The target is a bacteriocin of the lactococcin 972 family from Saccharomonospora, possibly one domain of it.

Target sequence: MRVKKLMASAVVAGALTTGVGALSVPAFAESAQAQGDVSTMACGVRAWEPTVSGGTLTGRTGRGGCTTRTTYLWSQVKRDINNWPDRVHGENYRTYVVNAYVDARGGCGPAARHYTEGWATSGGADESGHPWRC

Starting nanobody, numbered sequentially along the chain: DVQLQASGGGSVQAGGSLRLSCVASQNGVFSRLSGWYRQVPGSQRERVALIVLGKPHYAGSVEGRFTISRDNAKNSIYLQMNNLKPEDSAVYYCRALGGFDYWGQGTQVTVSS

Backbone model:
Amino acid sequence: MRVKKLMASAVVAGALTTGVGALSVPAFAESAQAQGDVSTMACGVRAWEPTVSGGTLTGRTGRGGCTTRTTYLWSQVKRDINNWPDRVHGENYRTYVVNAYVDARGGCGPAARHYTEGWATSGGADESGHPWRC
Amino acid sequence: DVQLQASGGGSVQAGGSLRLSCVASQNGVFSRLSGWYRQVPGSQRERVALIVLGKPHYAGSVEGRFTISRDNAKNSIYLQMNNLKPEDSAVYYCRALGGFDYWGQGTQVTVSS
């Protein structure tokens, strides 16, 4: 059985964790939802919703805001299957990085909900939303 | 279909030890990425220990106290938990990740002060 427990809060971003919670700040997470950019976040890991191009599913994970290396930064792009283990469509990793992105790629299968899971061995993990793709 | 069966949980006093086991119903299930996660009610599930391409990696809060291992002949992974603390209390889940993302049913660990 699977958990749907989500998400590292994007911290609240709507506006939050910098001491400037109010601003028209793009908090680090102002657009945690913004695709592909970790340059303004506190040290952590972010996973972005998969994209599809030419039948290829891509799931991006990023580590940003950190000053120490992680041995692995790992990304997986998966199909969310009700009442069945999720299918891993692609995975990728980088080694010995401080801040970096890594893209997992795999071929589309059936149209379904898909998501990215990412983590670093030093700590930090995230799971994207599960949009309909393929 | 692959099933993961976790066992070995229980209640112990702080400072005690437990050994968790997770058995897979098929060979080769733990060969790439496998490990243990834990969850307390109301919190996100967190990584405790993983074997990543044959090498163990631990959360900082358990490093030095917990040891993950794999026995391929028995299709099993284990978590030896020493010097347990009340904050280690959680449901512990084993995981195997390959072509599919498999999770065990969980085993409760309760550590009393």
């Amino acid at each position: 059985m699977r958990v749907k427990k989500l998400m590292a809060s994007a911290v609240v971003a709507g506006a939050l964790t910098t001491g400037v919670g109010a601003l028209s700040v793009p908090a680090f997470a102002e657009s945690a939802q913004a695709q592909g950019d970790v340059s303004t976040m506190a040290c952590g890991v972010r996973a972005w919703e998969p994209t599809v191009s030419g039948g290829t599913l891509t799931g991006r994970t990023g580590r940003g805001g950190c000053t120490t290396r992680t041995t692995y930064l790992w990304s997986q792009v998966k199909r969310d299957i009700n009442n069945w283990p999720d299918r891993v469509h692609g995975e990728n990793y980088r080694t010995y990085v401080v801040n970096a992105y890594v893209d997992a790629r795999g071929g589309c299968g059936p149209a379904a909900r898909h998501y990215t899971e990412g983590w670093a061995t030093s700590g930090g993990a995230d799971e994207s939303g599960h949009p309909w793709r393929c | 279909d692959v099933q993961l069966q976790a066992s070995g949980g229980g209640s112990v006093q702080a400072g005690g030890s437990l050994r968790l086991s997770c058995v897979a119903s098929q060979n080769g299930v733990f060969s790439r990425l496998s490990g243990w996660y834990r969850q307390v009610p109301g919190s996100q599930r967190e990584r405790v220990a993983l074997i990543v391409l044959g090498k163990p990696h631990y959360a900082g809060s358990v490093e030095g106290r917990f040891t993950i291992s794999r026995d391929n002949a028995k299709n099993s992974i284990y978590l030896q938990m020493n010097n347990l603390k009340p904050e280690d209390s959680a449901v512990y889940y084993c995981r195997a990740l390959g072509g599919f993302d498999y999770w065990g049913q969980g085993t409760q660990v309760t550590v009393s002060s």

All structures and binding changes described here are computational predictions, not experimental observations.

In the first trial, variant Leu53→Phe/Gly99→Asp shows a predicted gain in affinity over the starting design. In CDR2, Phe53 lies against the same target residues as the leucine, Tyr72, Trp74 and Tyr93, and its ring plausibly suits this aromatic surface. In CDR3, Asp99 keeps the backbone hydrogen bond to target Val88 but loses the one to Arg87. The mutations' separate effects are unknown, and both are carried forward in the current lead.

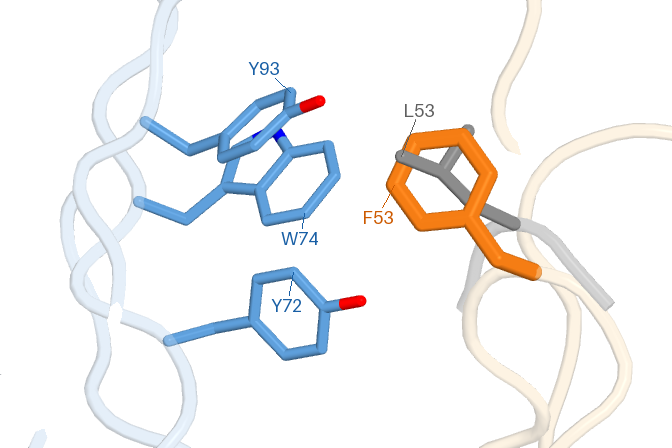
Leu53→Phe beside target Tyr72, Trp74 and Tyr93, with the old side chain in gray, the new one in orange and target residues in blue. Each close-up shows one of several predicted models, with close polar atoms joined by dashes; the text goes by what most predictions agree on, which may be fewer bonds.

If Arg32→Asn/Asp101→Trp were made, binding would probably be severely compromised. In the current lead, Arg32 of CDR1 forms a salt bridge with target Glu91, while Asp101 of CDR3 forms one with target Lys78 and hydrogen-bonds to Asp86 through the backbone. Neither replacement is charged, so neither can supply a salt bridge. The variant cannot be placed reliably on the target, leaving the structural cause uncertain.

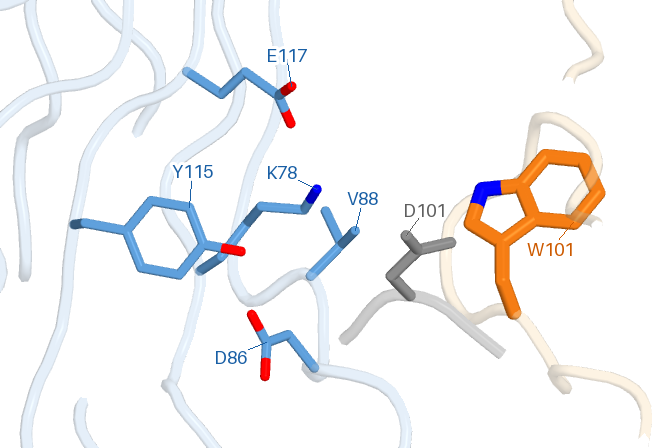
Asp101→Trp with target Lys78, Asp86, Val88, Tyr115 and Glu117.

Scoring of Val52→Ile/Asp101→Trp places it far below the current lead. Val52 of CDR2 normally rests on target Tyr72 and Trp74, but again no dependable binding geometry emerges. Trp101 is common to this trial and the previous one, which suggests that a bulky neutral ring is a poor substitute for the carboxylate beside target Lys78. An effect of Ile52 cannot be excluded.

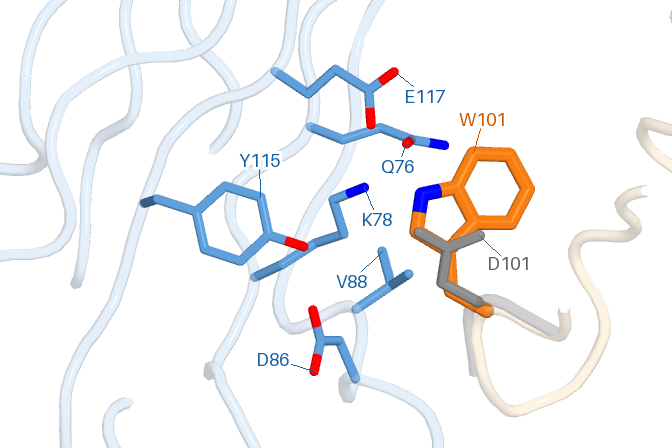
Asp101→Trp, laid onto the earlier design's pose, with target Gln76, Lys78, Asp86 and Glu117.

Variant Val52→Trp/Phe100→Tyr shows a large predicted loss of affinity. Trp52 still meets target Tyr72 and Trp74, and Tyr100 in CDR3 retains the phenylalanine's contacts with target Trp84, Pro85 and Arg87. The losses occur elsewhere: binder Phe53 leaves target Trp74, binder His57 leaves Thr71, and framework Arg47 loses its hydrogen bond to the target's Ala120 backbone. These changes cluster around CDR2, suggesting that the large indole at position 52 displaces its neighbors.

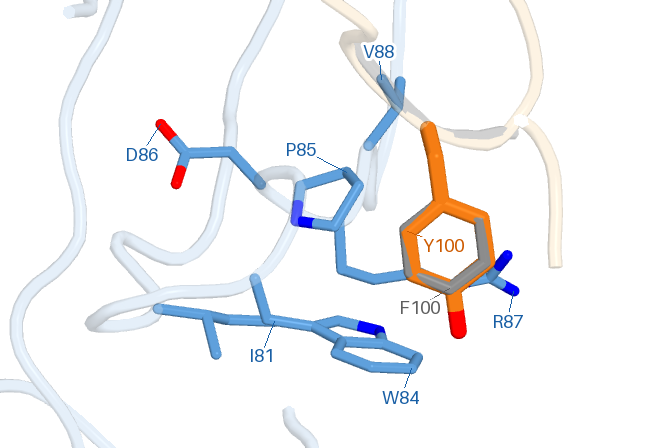
Phe100→Tyr with target Trp84, Pro85 and Arg87.

With Arg32→Lys/Phe53→Leu, binding would probably be weakened. Lys32 preserves the salt bridge to target Glu91, and the restored Leu53 still touches target Tyr72, Trp74 and Tyr93, so the contacts alone do not explain the decline. It is consistent with the first trial in favoring an aromatic ring at position 53, although lysine may also pair with the glutamate less well than arginine does.

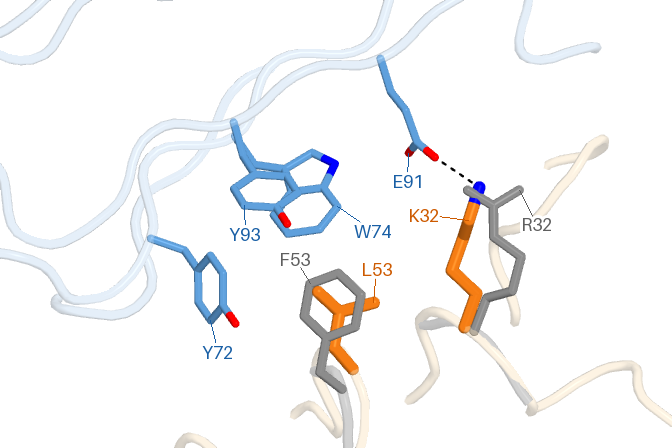
Phe53→Leu and Arg32→Lys with target Tyr72, Trp74, Glu91 and Tyr93.

His57→Tyr/Phe100→Tyr scores above the current lead, and both mutations are adopted. Tyr57 in CDR2 keeps the histidine's partners, target Thr71, Tyr72 and Thr121, and its larger ring may cover them more fully. Tyr100 remains against the target loop at Trp84 and Pro85 and the adjoining Arg87. No new contact accounts for the gain. Because Tyr100 is accommodated here, Trp52 becomes the likelier cause of the loss in the fourth trial.

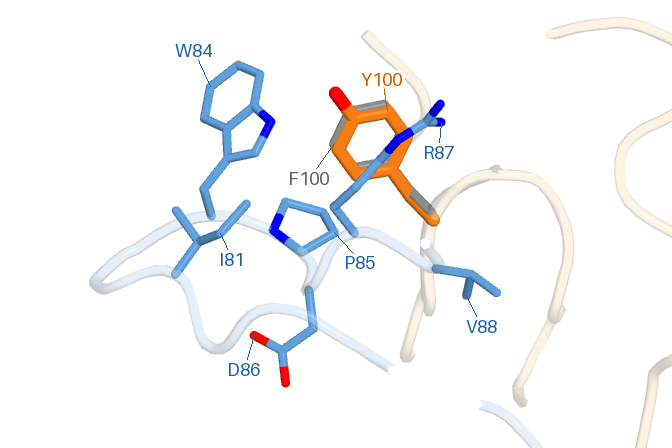
Phe100→Tyr among target Ile81, Trp84, Pro85 and Arg87.

For Arg32→His/Leu33→Tyr, the prediction is a steep fall in affinity. The shorter, mostly neutral His32 makes a hydrogen bond to target Glu91 in place of the salt bridge. Leu33 of CDR1 spans target Trp74 and Trp119, whereas Tyr33 touches only Trp119. Binder Val52 also loses the contact it has with Trp119 in the current lead, and framework Trp103 picks up target Val3. Weaker charge pairing and poorer packing on the tryptophans could both contribute.

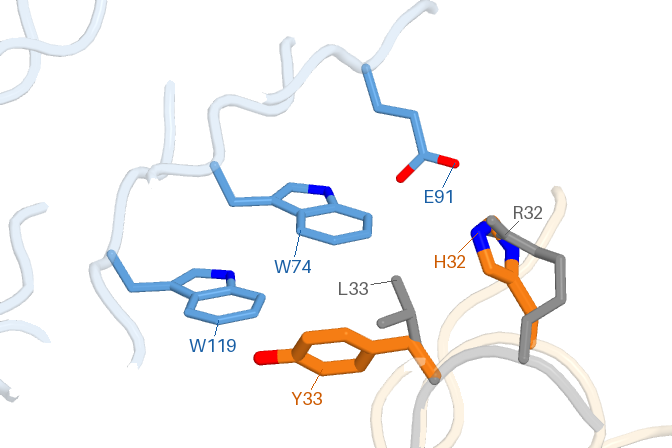
Leu33→Tyr and Arg32→His with target Trp74, Glu91 and Trp119, the old binder laid onto the new pose.

If Asp99→Asn/Asp101→Ala were introduced, binding would be expected to weaken. In the current lead, Asp99 now has a salt bridge and a backbone hydrogen bond to target Arg87. Asn99 loses both, and Ala101 loses the salt bridge to target Lys78, although the backbone pairing with Val88 and Asp86 survives. Binder Leu97 also leaves target Gln76, while the binder's own Tyr93 reaches target Val3. The lost ion pairs apparently outweigh any relief from removing Asp101's negative charge near target Glu117.

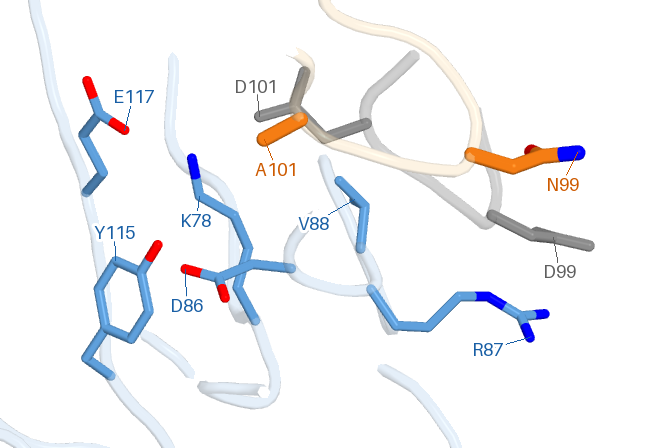
Asp101→Ala and Asp99→Asn with target Lys78, Asp86, Arg87, Val88 and Glu117.

Scoring puts Tyr100→Gly/Tyr102→Val well beneath the current lead, by a large margin. The two CDR3 tyrosines normally cover a target loop, with Tyr100 on Trp84, Pro85 and the adjacent Arg87, and Tyr102 on Pro85. The variant has no trustworthy modelled position on the target. Removing both rings probably strips away much of this packing, and glycine may also make CDR3 more flexible.

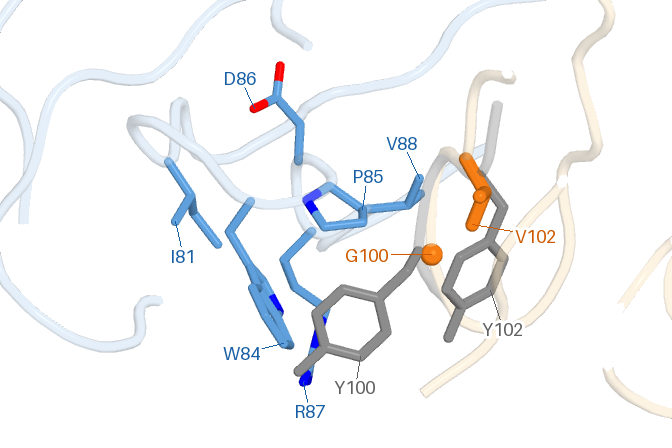
Tyr100→Gly and Tyr102→Val with target Trp84, Pro85 and Arg87.

Variant Leu33→Gln/Tyr100→Trp has about the same predicted affinity as the current lead and is not adopted. Trp100 keeps the tyrosine's contacts and extends to target Asp86, while the polar Gln33 retains target Trp74 but leaves Trp119. The binder shifts, so that its Leu50 and Val52 also come off Trp119 and its Leu97 moves onto it. Gains and losses may cancel, but position 100 appears to accept a larger aromatic ring.

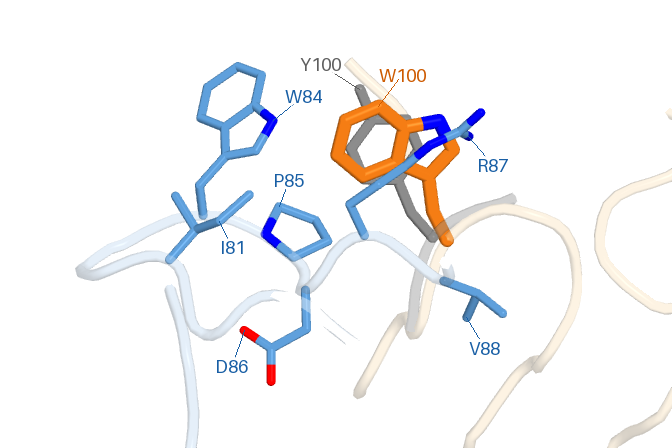
Tyr100→Trp with target Trp84, Pro85, Asp86 and Arg87, the old binder laid onto the new pose.

Were Leu97→Ile/Asp101→Tyr made, binding would probably be greatly impaired. Leu97 of CDR3 normally lies against target Gln76, and Asp101 pairs with the nearby Lys78, but the variant yields no credible bound arrangement. Every variant with an aromatic residue at position 101 has behaved this way, whereas the one with alanine stayed in place. This points to excess bulk, in addition to lost charge, and says little about Ile97.

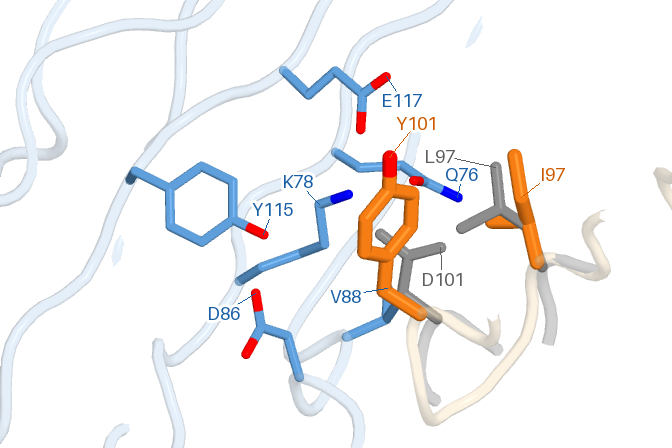
Asp101→Tyr and Leu97→Ile, laid onto the earlier design's pose, with target Gln76, Lys78, Asp86 and Glu117.

Tyr57→Trp/Leu97→Val is computed to fall far short of the current lead. Trp57 stays on target Thr121 and hydrogen-bonds to its backbone, but gives up Thr71 and Tyr72. The shorter Val97 only grazes target Gln76, Val88 and Glu91. Framework Arg47 gains a contact with target Trp119, yet the added interactions seem not to make up for the packing lost at both mutated sites.

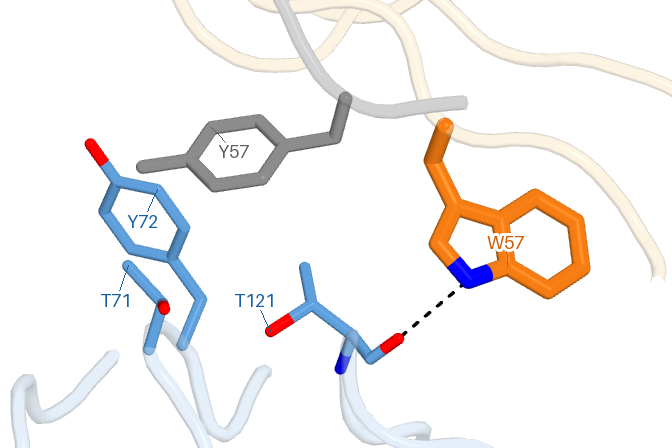
Tyr57→Trp with target Thr71, Tyr72 and Thr121.

Variant Leu33→Met/Arg95→Lys brings a large predicted drop in affinity. Met33 keeps target Trp119 but loses Trp74, as Tyr33 did. In CDR3, Lys95 fails to reproduce the arginine's salt bridge with target Glu117 while remaining close to the like-charged Lys78. Arginine's longer reach may therefore be needed to offset that repulsion. New packing of binder Tyr100 on target Asp86 and binder Asp101 on Lys78 does not compensate.

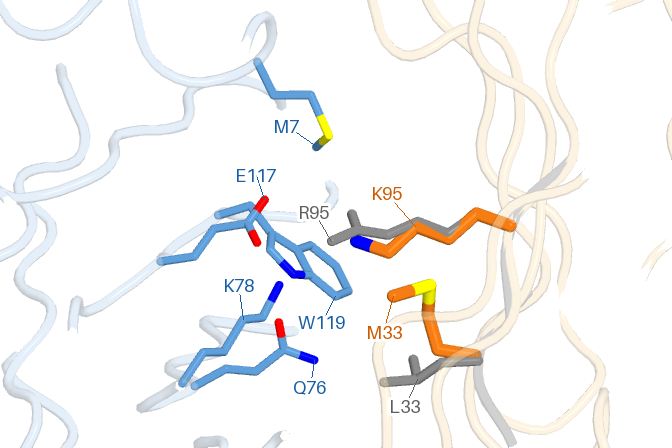
Leu33→Met and Arg95→Lys with target Lys78, Glu117 and Trp119, the old binder laid onto the new pose.

If Leu97→Ile/Gly98→Met were made, binding would probably be improved, and this variant becomes the current lead. Ile97 rests on target Gln76 as the leucine did, and Met98, like the glycine, only brushes target Val88. The contacts do not explain the gain, though a branched residue and the removal of a glycine could stiffen CDR3. The tolerance of Ile97 here further implicates Tyr101 in the earlier loss.

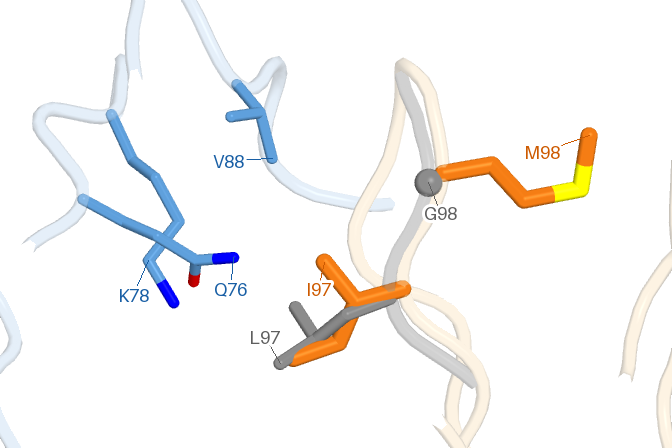
Leu97→Ile and Gly98→Met with target Gln76, Lys78 and Val88.

Scoring of Val52→Ala/Arg95→Asp leaves it far below the current lead. Ala52 keeps target Trp119 but no longer reaches Tyr72 or Trp74. Asp95 makes no stable target contact and cannot form the salt bridge with Glu117. The binder shifts: framework Arg45 takes over Glu117, close to target Lys78, and framework Gln44 hydrogen-bonds to the target's Glu127 backbone. Meanwhile binder Arg47, Phe53 and Tyr57 lose target Ala120, Tyr93 and Thr71, respectively. Both the smaller side chain and the charge reversal plausibly contribute.

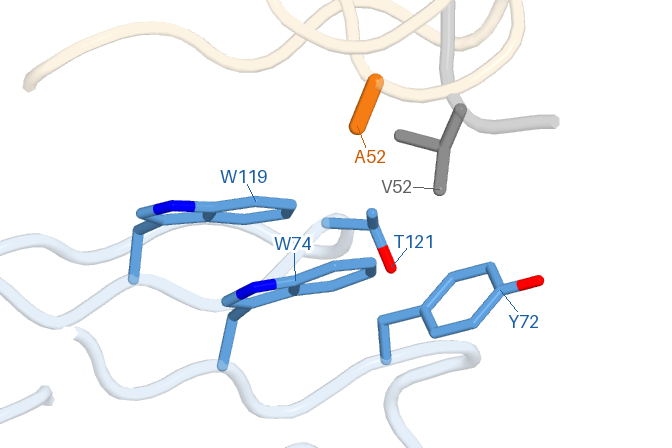
Val52→Ala with target Tyr72, Trp74, Trp119 and Thr121.

The best design overall carries Leu53→Phe/His57→Tyr/Leu97→Ile/Gly98→Met/Gly99→Asp/Phe100→Tyr. It is predicted to bind far better than the starting nanobody, and its interface is modelled with confidence.

Final sequence: DVQLQASGGGSVQAGGSLRLSCVASQNGVFSRLSGWYRQVPGSQRERVALIVFGKPYYAGSVEGRFTISRDNAKNSIYLQMNNLKPEDSAVYYCRAIMDYDYWGQGTQVTVSS

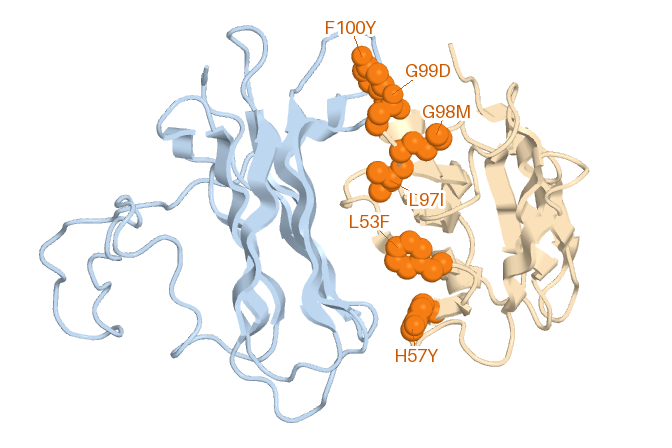
The final complex, with the target in pale blue, the binder in pale orange and side chains that differ from the start as orange spheres.

Although paired mutations leave individual contributions uncertain, the predictions favor a binder that covers two aromatic regions of this target and matches the charges around them. On the strand surface formed by target Tyr72, Trp74, Tyr93 and Trp119, they favor medium-sized aliphatic residues at binder positions 33, 50 and 52, with phenylalanine at 53 and tyrosine at 57. The target loop at Trp84 and Pro85 suits aromatic rings at binder positions 100 and 102. Isoleucine or leucine at 97 maintains packing on target Gln76, and methionine is accommodated at 98.

The favored charge pairs are binder Arg32 with target Glu91, Arg95 with Glu117, Asp99 with Arg87 and Asp101 with Lys78, supported by CDR3 backbone hydrogen bonds to target Asp86 and Val88. The predictions argue against removing these charges or exchanging the arginines for lysine. They also disfavor aromatic residues at binder position 101, tryptophan at 52 or 57, tyrosine or methionine at 33, smaller side chains at 52 or 97, and the joint loss of the rings at 100 and 102.